The binder covered a surface made of a helix end, the loop and strand following it, and a neighboring hydrophobic patch bordered by charged residues. This surface belonged to an anti-sigma factor antagonist from Balneolales, whose sequence ended in an acidic tail.

Target sequence: MKLDLQQNEDYALLTPHASKLDSTVAPDLKSNIILLGNTFDTGGLIINLENVEFADSSGLSALLLAFRMYRDSGRTLVLCCLQERVQKLLDISQLTNSFIIKERLDEAIEVFTAYESDDDEDADDDDDF

The starting design was a 63-residue minibinder that met the target with two helices.

Starting sequence: SLSPEAQKKIKNLSKYYKELKDFKLEQMAKNKDDPEKYKKYAKFYRRNKRFFLRELKKILESQ

Backbone model:
Amino acid sequence: MKLDLQQNEDYALLTPHASKLDSTVAPDLKSNIILLGNTFDTGGLIINLENVEFADSSGLSALLLAFRMYRDSGRTLVLCCLQERVQKLLDISQLTNSFIIKERLDEAIEVFTAYESDDDEDADDDDDF
Amino acid sequence: SLSPEAQKKIKNLSKYYKELKDFKLEQMAKNKDDPEKYKKYAKFYRRNKRFFLRELKKILESQ
Repeated sequence: MKLDLQQNEDYALLTPHASKLDSTVAPDLKSNIILLGNTFDTGGLIINLENVEFADSSGLSALLLAFRMYRDSGRTLVLCCLQERVQKLLDISQLTNSFIIKERLDEAIEVFTAYESDDDEDADDDDDF
Repeated sequence: SLSPEAQKKIKNLSKYYKELKDFKLEQMAKNKDDPEKYKKYAKFYRRNKRFFLRELKKILESQ
């Protein structure tokens, strides 16, 4: 499947181009998630679902793989730009509250850069509580 | 008064935060003799804490 991969020190960003996350693309998506997670030691992963109009249980299993893989290594997973049918799949599957979901990409990026506020930047090494 | 939906979101968010936090604290302890790895996980720990607090605030404000 075609997809975009970007990364910096704070996060990796994966943007699938497929309009359907189904059994025809889920294995390839999983392989890219594994590659990113094992290749780049970032604070987490953003999966930008802006092109995805539909997902089934195979597509959902790929998203759950990303969630578990990043969680198990202490890294954050964020999903963003969900279209209605994908959001409904998560709702029906009772997973909406298990994922961190943002409407826009800039909001998802903010998850990894939000502590650049003045008070938190000054306390980088001393911020134990 | 929190709605049942907000309570569920906070519960799931808190569980997720605790799991991510515990891993980072474990890595910091494991790597106390490796300053670069220690600083990396300490940085991720502070980002994770800030993220959690911001998400919690948003949930409470969306009531």

All structures and binding effects described here were predicted by computation, not measured.

On binder helix 1, Y16 and L20 lay against the target region spanning F67 to L77. On helix 2, F44 met target T42 and G43, F51 covered target I100 and V111, and several charged residues formed salt bridges. Each variant was made from the best design so far and compared with it, and substitutions always refer to the binder.

The first variant, F51I, replaced the helix 2 ring that rested on target I100 and V111. Predicted affinity fell, and the substitution was dropped. No reliable bound arrangement emerged, so there were no new contacts to inspect. In this background, the smaller isoleucine may have filled the patch less well.

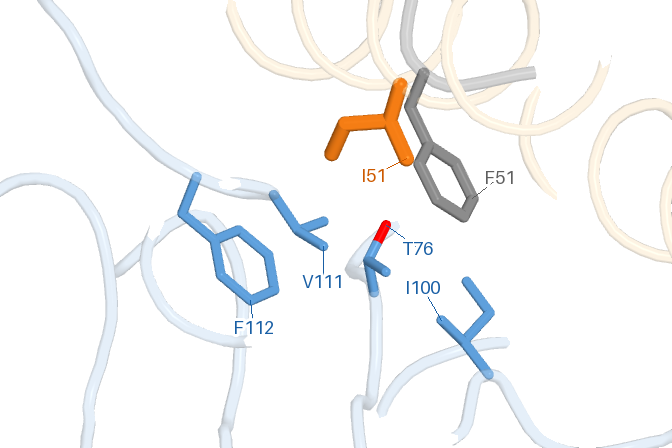
Binder substitution F51I, with the old side chain in gray, the new one in orange, and target T76, I100, V111 and F112 in blue. Only one of the repeated predictions is pictured each time, with dashes for its possible hydrogen bonds; the text follows the consensus of the predictions, so the two can differ.

L53K changed a helix 2 leucine that had no consistent contact with the target. Predicted affinity rose sharply, making this the best design so far. K53 only grazed target F129, and binder K40 stopped packing against target D41, so the contacts did not explain the gain. Exchanging a spare hydrophobic group for a positive charge may have suited the acidic tail.

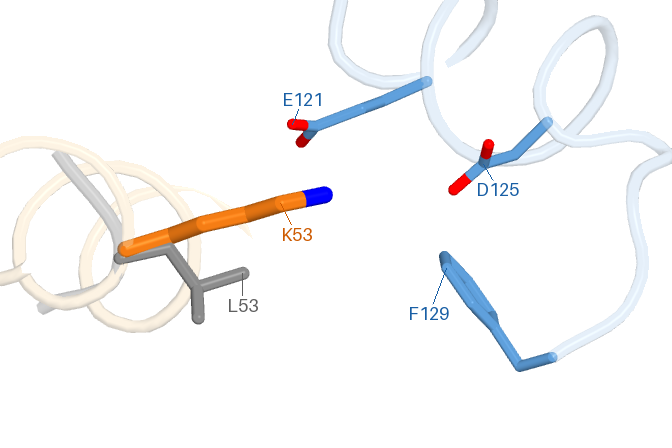
L53K with target E121, D125 and F129.

Y16W+R54K altered both helices. Y16 had packed against target F67, R71, T76 and I100 and hydrogen-bonded to the L77 backbone, while R54 only brushed target E110. The calculation strongly disfavored the pair, which was discarded. The binder could not be placed with confidence. Tryptophan is bulkier and lacks the tyrosine hydroxyl, making it the likelier cause, although the two substitutions were not separated.

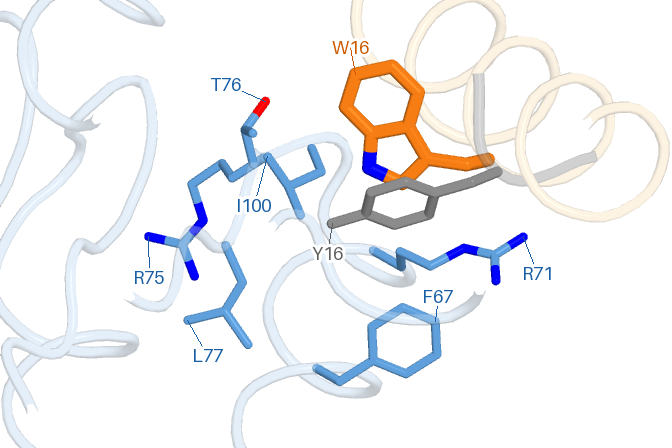
Y16W among target F67, R71, T76, L77 and I100.

F23A+F44W shrank a helix 1 side chain lying on target S73 and G74 and enlarged a helix 2 ring lying on target T42 and G43. This variant was predicted to bind more tightly, and both substitutions were carried forward. A23 skimmed target residues 71 to 74, and W44 rested on G43. Binder Y41 gained packing with target D41 and R47 with target F112, while K24 traded its hydrogen bond to target G74 for packing. Redistributing the bulk may have let the helices settle differently.

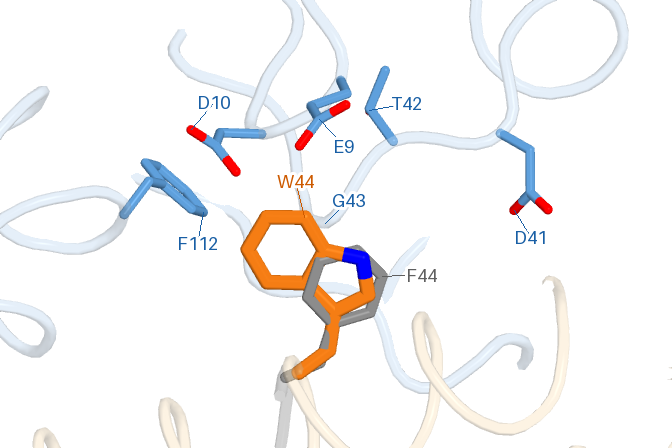
F44W near target D41, T42, G43 and F112.

In F52L, leucine replaced a helix 2 phenylalanine that contacted the target's terminal F129. Predicted binding weakened greatly, so F52 stayed. L52 still reached F129, but binder L20 lost target T76, and binder Y41 lost its packing and hydrogen bond with target D41. The ring may have supported the geometry of the wider interface.

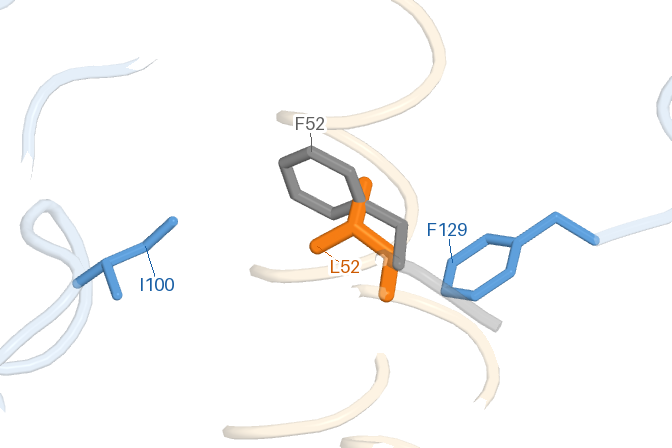
F52L beside target I100 and F129.

E19R+R47I changed a helix 1 glutamate lying against target R71 and a helix 2 arginine that touched target F112 and Y115 and hydrogen-bonded to the F112 backbone. Predicted affinity held about level, and neither was adopted. R19 formed a salt bridge with target D72 but sat near the like charge of R71, while I47 packed against target F112 and A114. Gains and losses may have canceled.

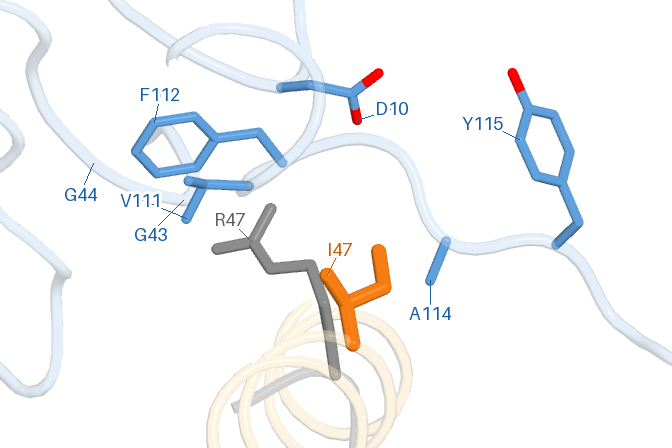
R47I with target D10, F112, A114 and Y115.

Y16R+K21A replaced two helix 1 residues: the tyrosine that engaged target F67, R71, I100 and the L77 backbone, and a lysine that scarcely reached target D127. The variant underperformed badly in silico and was set aside. It yielded no dependable model of the complex. Putting a positive charge beside target R71, in place of a well-packed ring, was a plausible cause, though K21A could have contributed.

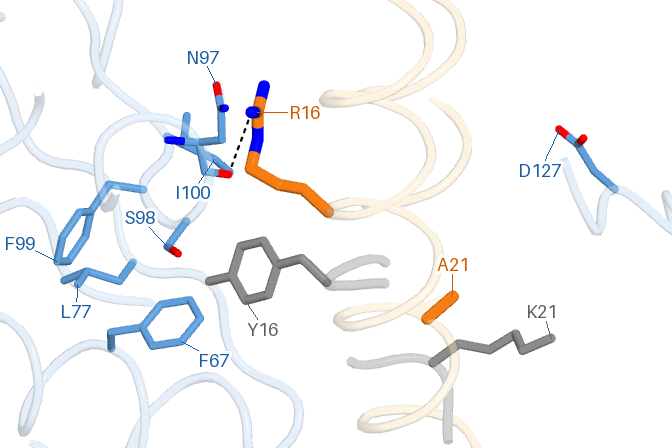
Y16R+K21A with target F67, L77, I100 and D127.

On helix 2, Y41F+E55W changed a tyrosine that packed against and hydrogen-bonded to target D41, along with a glutamate paired with target K102. Predicted affinity dropped steeply, and the pair was not kept. The binding geometry was left uncertain. Both substitutions removed groups that had made polar contacts, and the large tryptophan may also have fitted poorly at this charged edge.

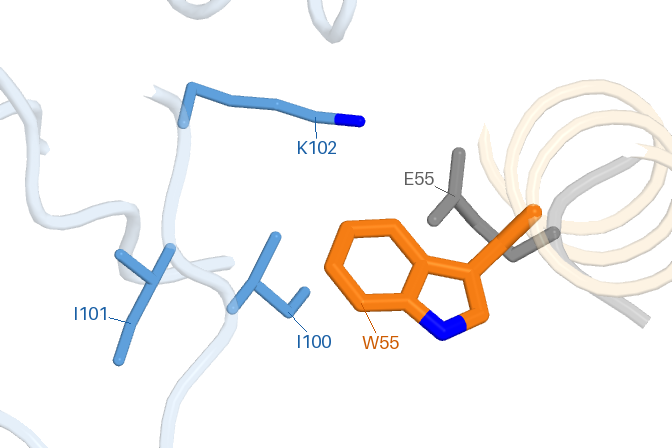
E55W next to target I100, I101 and K102.

A23S+K49Y involved the alanine lightly touching target residues 71 to 74 and a helix 2 lysine hydrogen-bonded to the backbone of target D124. Together they were predicted to diminish binding greatly and were rejected. S23 hydrogen-bonded to the target R71 backbone and packed against D72, but Y49 found no stable partner, and binder L13 and S14 lost target F129. A looser hold on the acidic tail may have outweighed the new contacts.

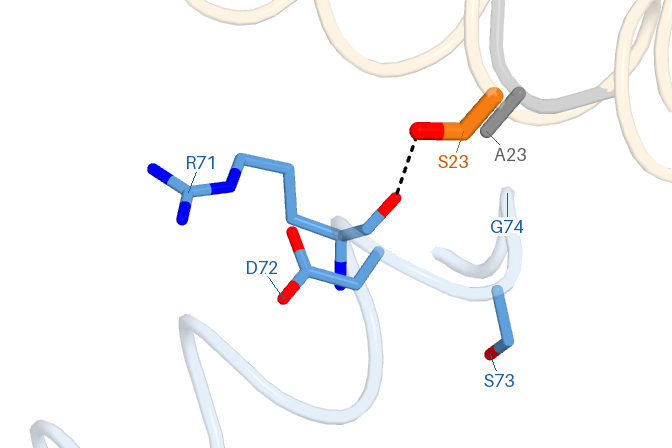
A23S facing target R71, D72, S73 and G74.

The helix 1 pair L13Y+Q27T replaced a leucine resting on target F129 and a glutamine hydrogen-bonded to the backbone of target S73. The variant was predicted to bind far more weakly and went no further. Without a trustworthy bound structure, the cause remained open. Crowding by tyrosine and the poor helix-forming tendency of threonine were both possibilities.

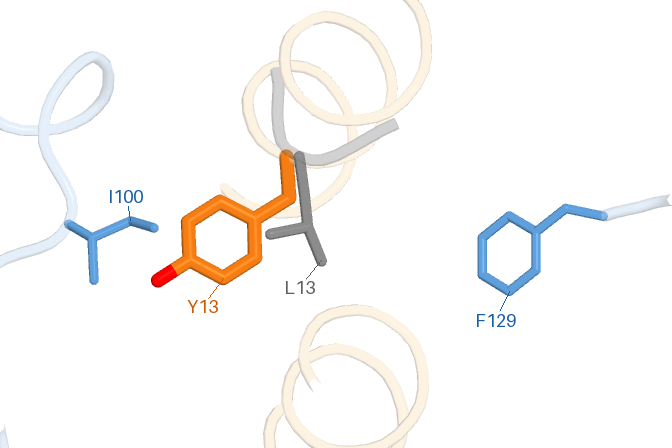
L13Y with target I100 and F129.

N12H exchanged a helix 1 asparagine that lay against target N97. The calculation showed no clear preference, so N12 remained. Histidine kept the same contact, suggesting that either polar side chain could serve at this edge of the interface.

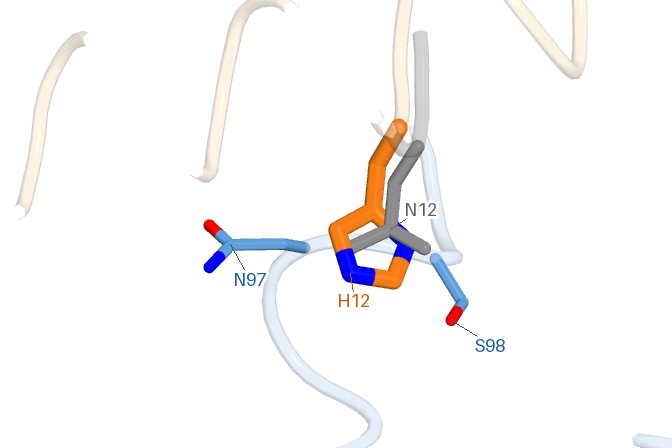
N12H alongside target N97 and S98.

Q27N+R47E shortened the glutamine that reached the target S73 backbone and reversed the charge of the arginine on target F112 and Y115. The pair was heavily disfavored by the calculation and abandoned. No convincing placement of the binder was found. E47 may have been repelled by target D10, the arginine's salt-bridge partner in the starting design, but an effect of Q27N could not be excluded.

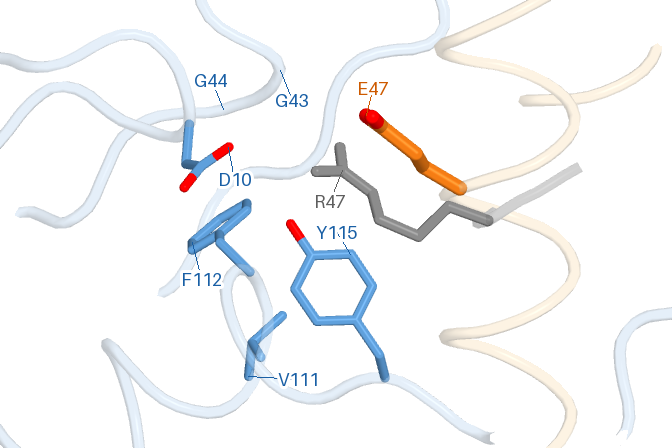
R47E near target D10, G43, F112 and Y115.

E19A trimmed the helix 1 glutamate that lay along target R71. Predicted affinity was essentially unchanged, and E19 was retained. Alanine still touched R71, and binder K21 gained a salt bridge with target D126. The negative charge at position 19 appeared dispensable.

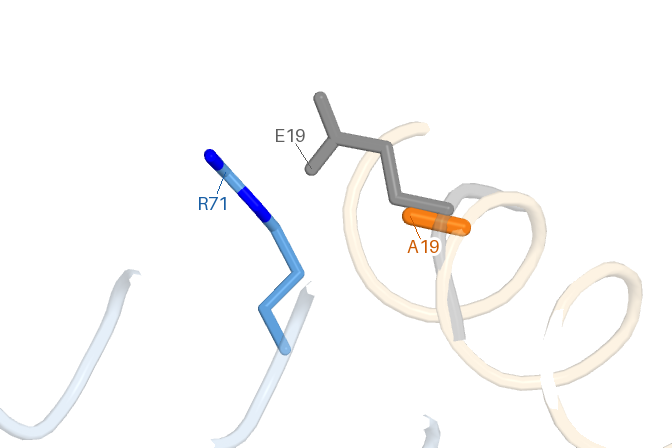
E19A beside target R71.

K24N+F51I combined a change to the helix 1 lysine resting on target G74 with a change to the ring then covering target I100, K102 and V111. It outperformed its parent in silico and became the best design so far. N24 hydrogen-bonded to the target G74 backbone, and I51 packed against target T76, V111 and F112. Binder L13 and Y17 took over target I100, with Y17 also hydrogen-bonding to target T76. F51I alone had lowered predicted affinity in the starting design, so its effect probably depended on N24 or the intervening substitutions, unless N24 simply outweighed its cost.

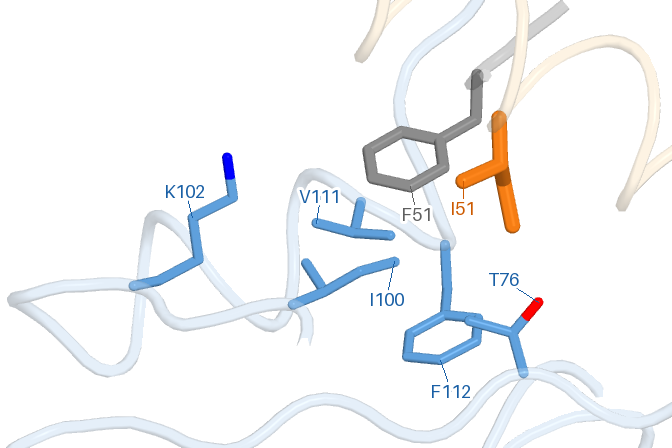
F51I among target T76, I100, K102, V111 and F112.

Y45H+R47M altered a helix 2 tyrosine on target F129 and the arginine that now touched target G43 and formed a salt bridge and a backbone hydrogen bond with target D10. Computed binding stayed about the same, and the pair was not carried forward. H45 still met F129, while M47 lay against target G43 and F112. Nonpolar packing may have compensated for the lost charge pair.

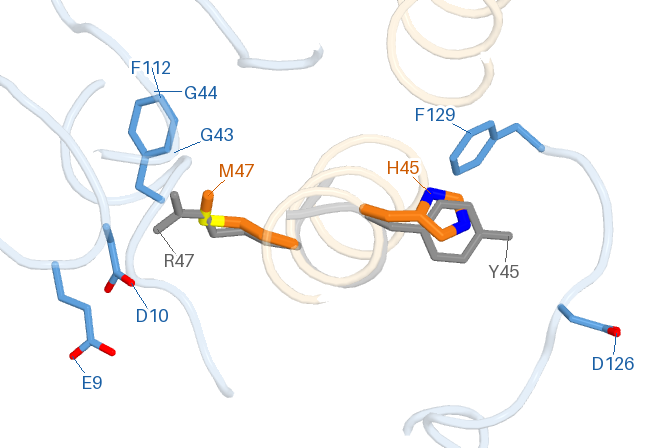
Y45H+R47M with target D10, G43, F112 and F129.

N12Y+L20S changed the asparagine next to target N97 and the helix 1 leucine nestled among target R71, G74, R75 and T76. Predicted affinity declined, and both were discarded. Y12 kept the N97 contact, but S20 made only glancing contacts, and binder Y17 lost target T76 and I100. Serine was probably too small and polar to stand in for leucine, though it was not tested alone.

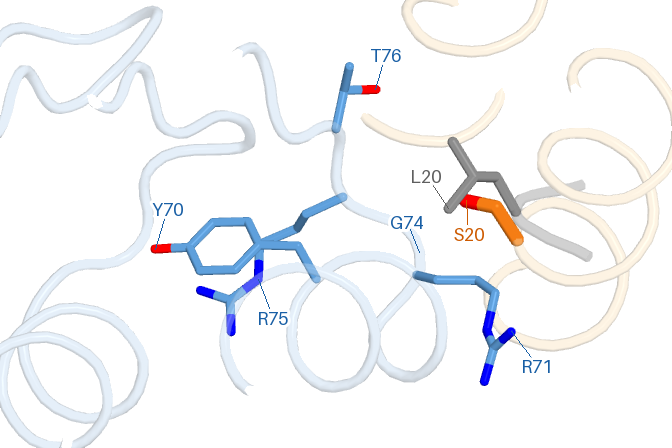
L20S facing target R71, G74, R75 and T76.

W44F+I51F restored two starting residues on helix 2. W44 had spread across target D41, T42, G43 and R75, and I51 across target T76, V111 and F112. The reversion was predicted to bind more weakly, so W44 and I51 stayed. F44 no longer packed against D41, and F51 reclaimed target I100 as binder L13 and Y17 lost it. This suggested that the ring at position 51 competed with helix 1 for that patch, although the smaller ring at 44 may also have mattered.

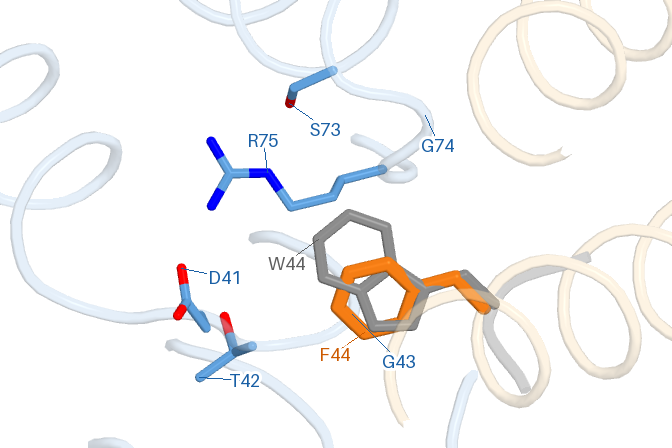
W44F near target D41, T42, G43 and R75.

R47M on its own replaced the arginine engaged with target D10 and G43. It made little difference to predicted affinity, and R47 was kept. Methionine packed against target D10, G43 and F112, while binder Q27 lost its hydrogen bond to target S73. Neither that bond nor the D10 salt bridge seemed essential in this setting.

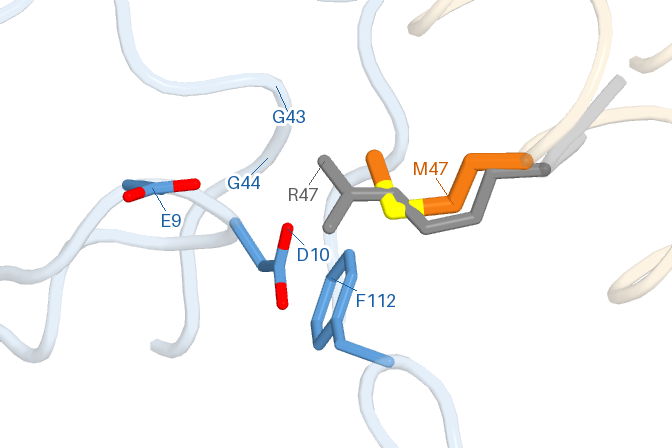
R47M beside target D10, G43 and F112.

A23E lengthened the helix 1 alanine that only just reached target residues 71 to 74. The variant performed on a par with the best design so far in silico and was not adopted. E23 packed against target D72, S73 and G74, but binder L20 lost target T76, which may have offset the added contact.

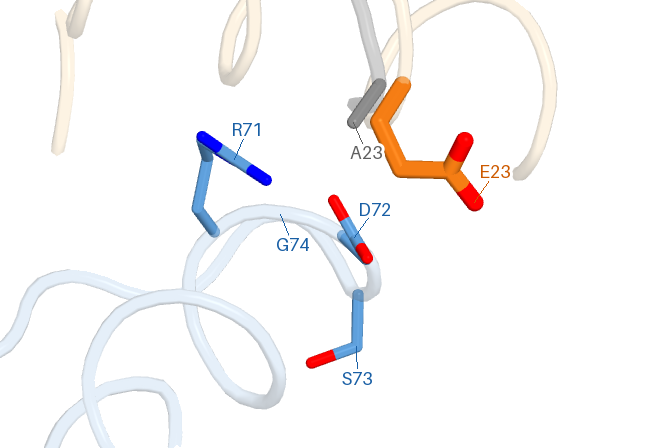
A23E with target R71, D72, S73 and G74.

The best design overall carried F23A+K24N+F44W+F51I+L53K. It was predicted to bind far more tightly than the starting design, and its interface was modelled with confidence.

Final sequence: SLSPEAQKKIKNLSKYYKELKDANLEQMAKNKDDPEKYKKYAKWYRRNKRIFKRELKKILESQ

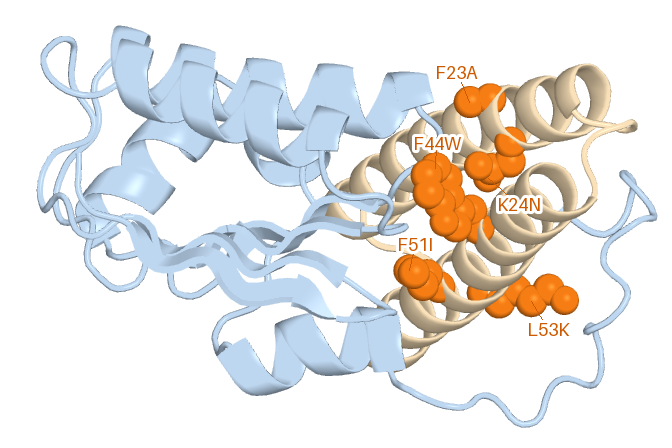
The whole final complex, with the target in pale blue, the binder in pale orange, and side chains that differ from the start as orange spheres.

For this target, the predictions favored a binder whose first helix presented tyrosine at 16 and leucine at 20. Y16 combined packing on target F67 and R71 with a hydrogen bond to the L77 backbone, while L20 covered the adjacent loop. On the second helix they favored phenylalanine over leucine at 52, near target F129, and lysine over leucine at 53, the only single substitution to give a large predicted gain. A small A23 with a broad W44, and a hydrogen-bonding N24 with a branched, nonpolar I51, were favored as pairs. In that arrangement I51 met target V111 and F112, leaving target I100 to binder L13 and Y17.

The calculations tolerated histidine at binder position 12, alanine or arginine at 19, glutamate at 23, histidine at 45, and methionine or isoleucine at 47. They argued against F52L, and against F51I alone in the starting design. With less certainty, because the substitutions came in pairs, they also argued against replacing Y16, shrinking L20, enlarging L13, shortening Q27, placing a negative charge at 47 near target D10, or removing the polar groups of binder Y41, K49 and E55 along the target's charged rim.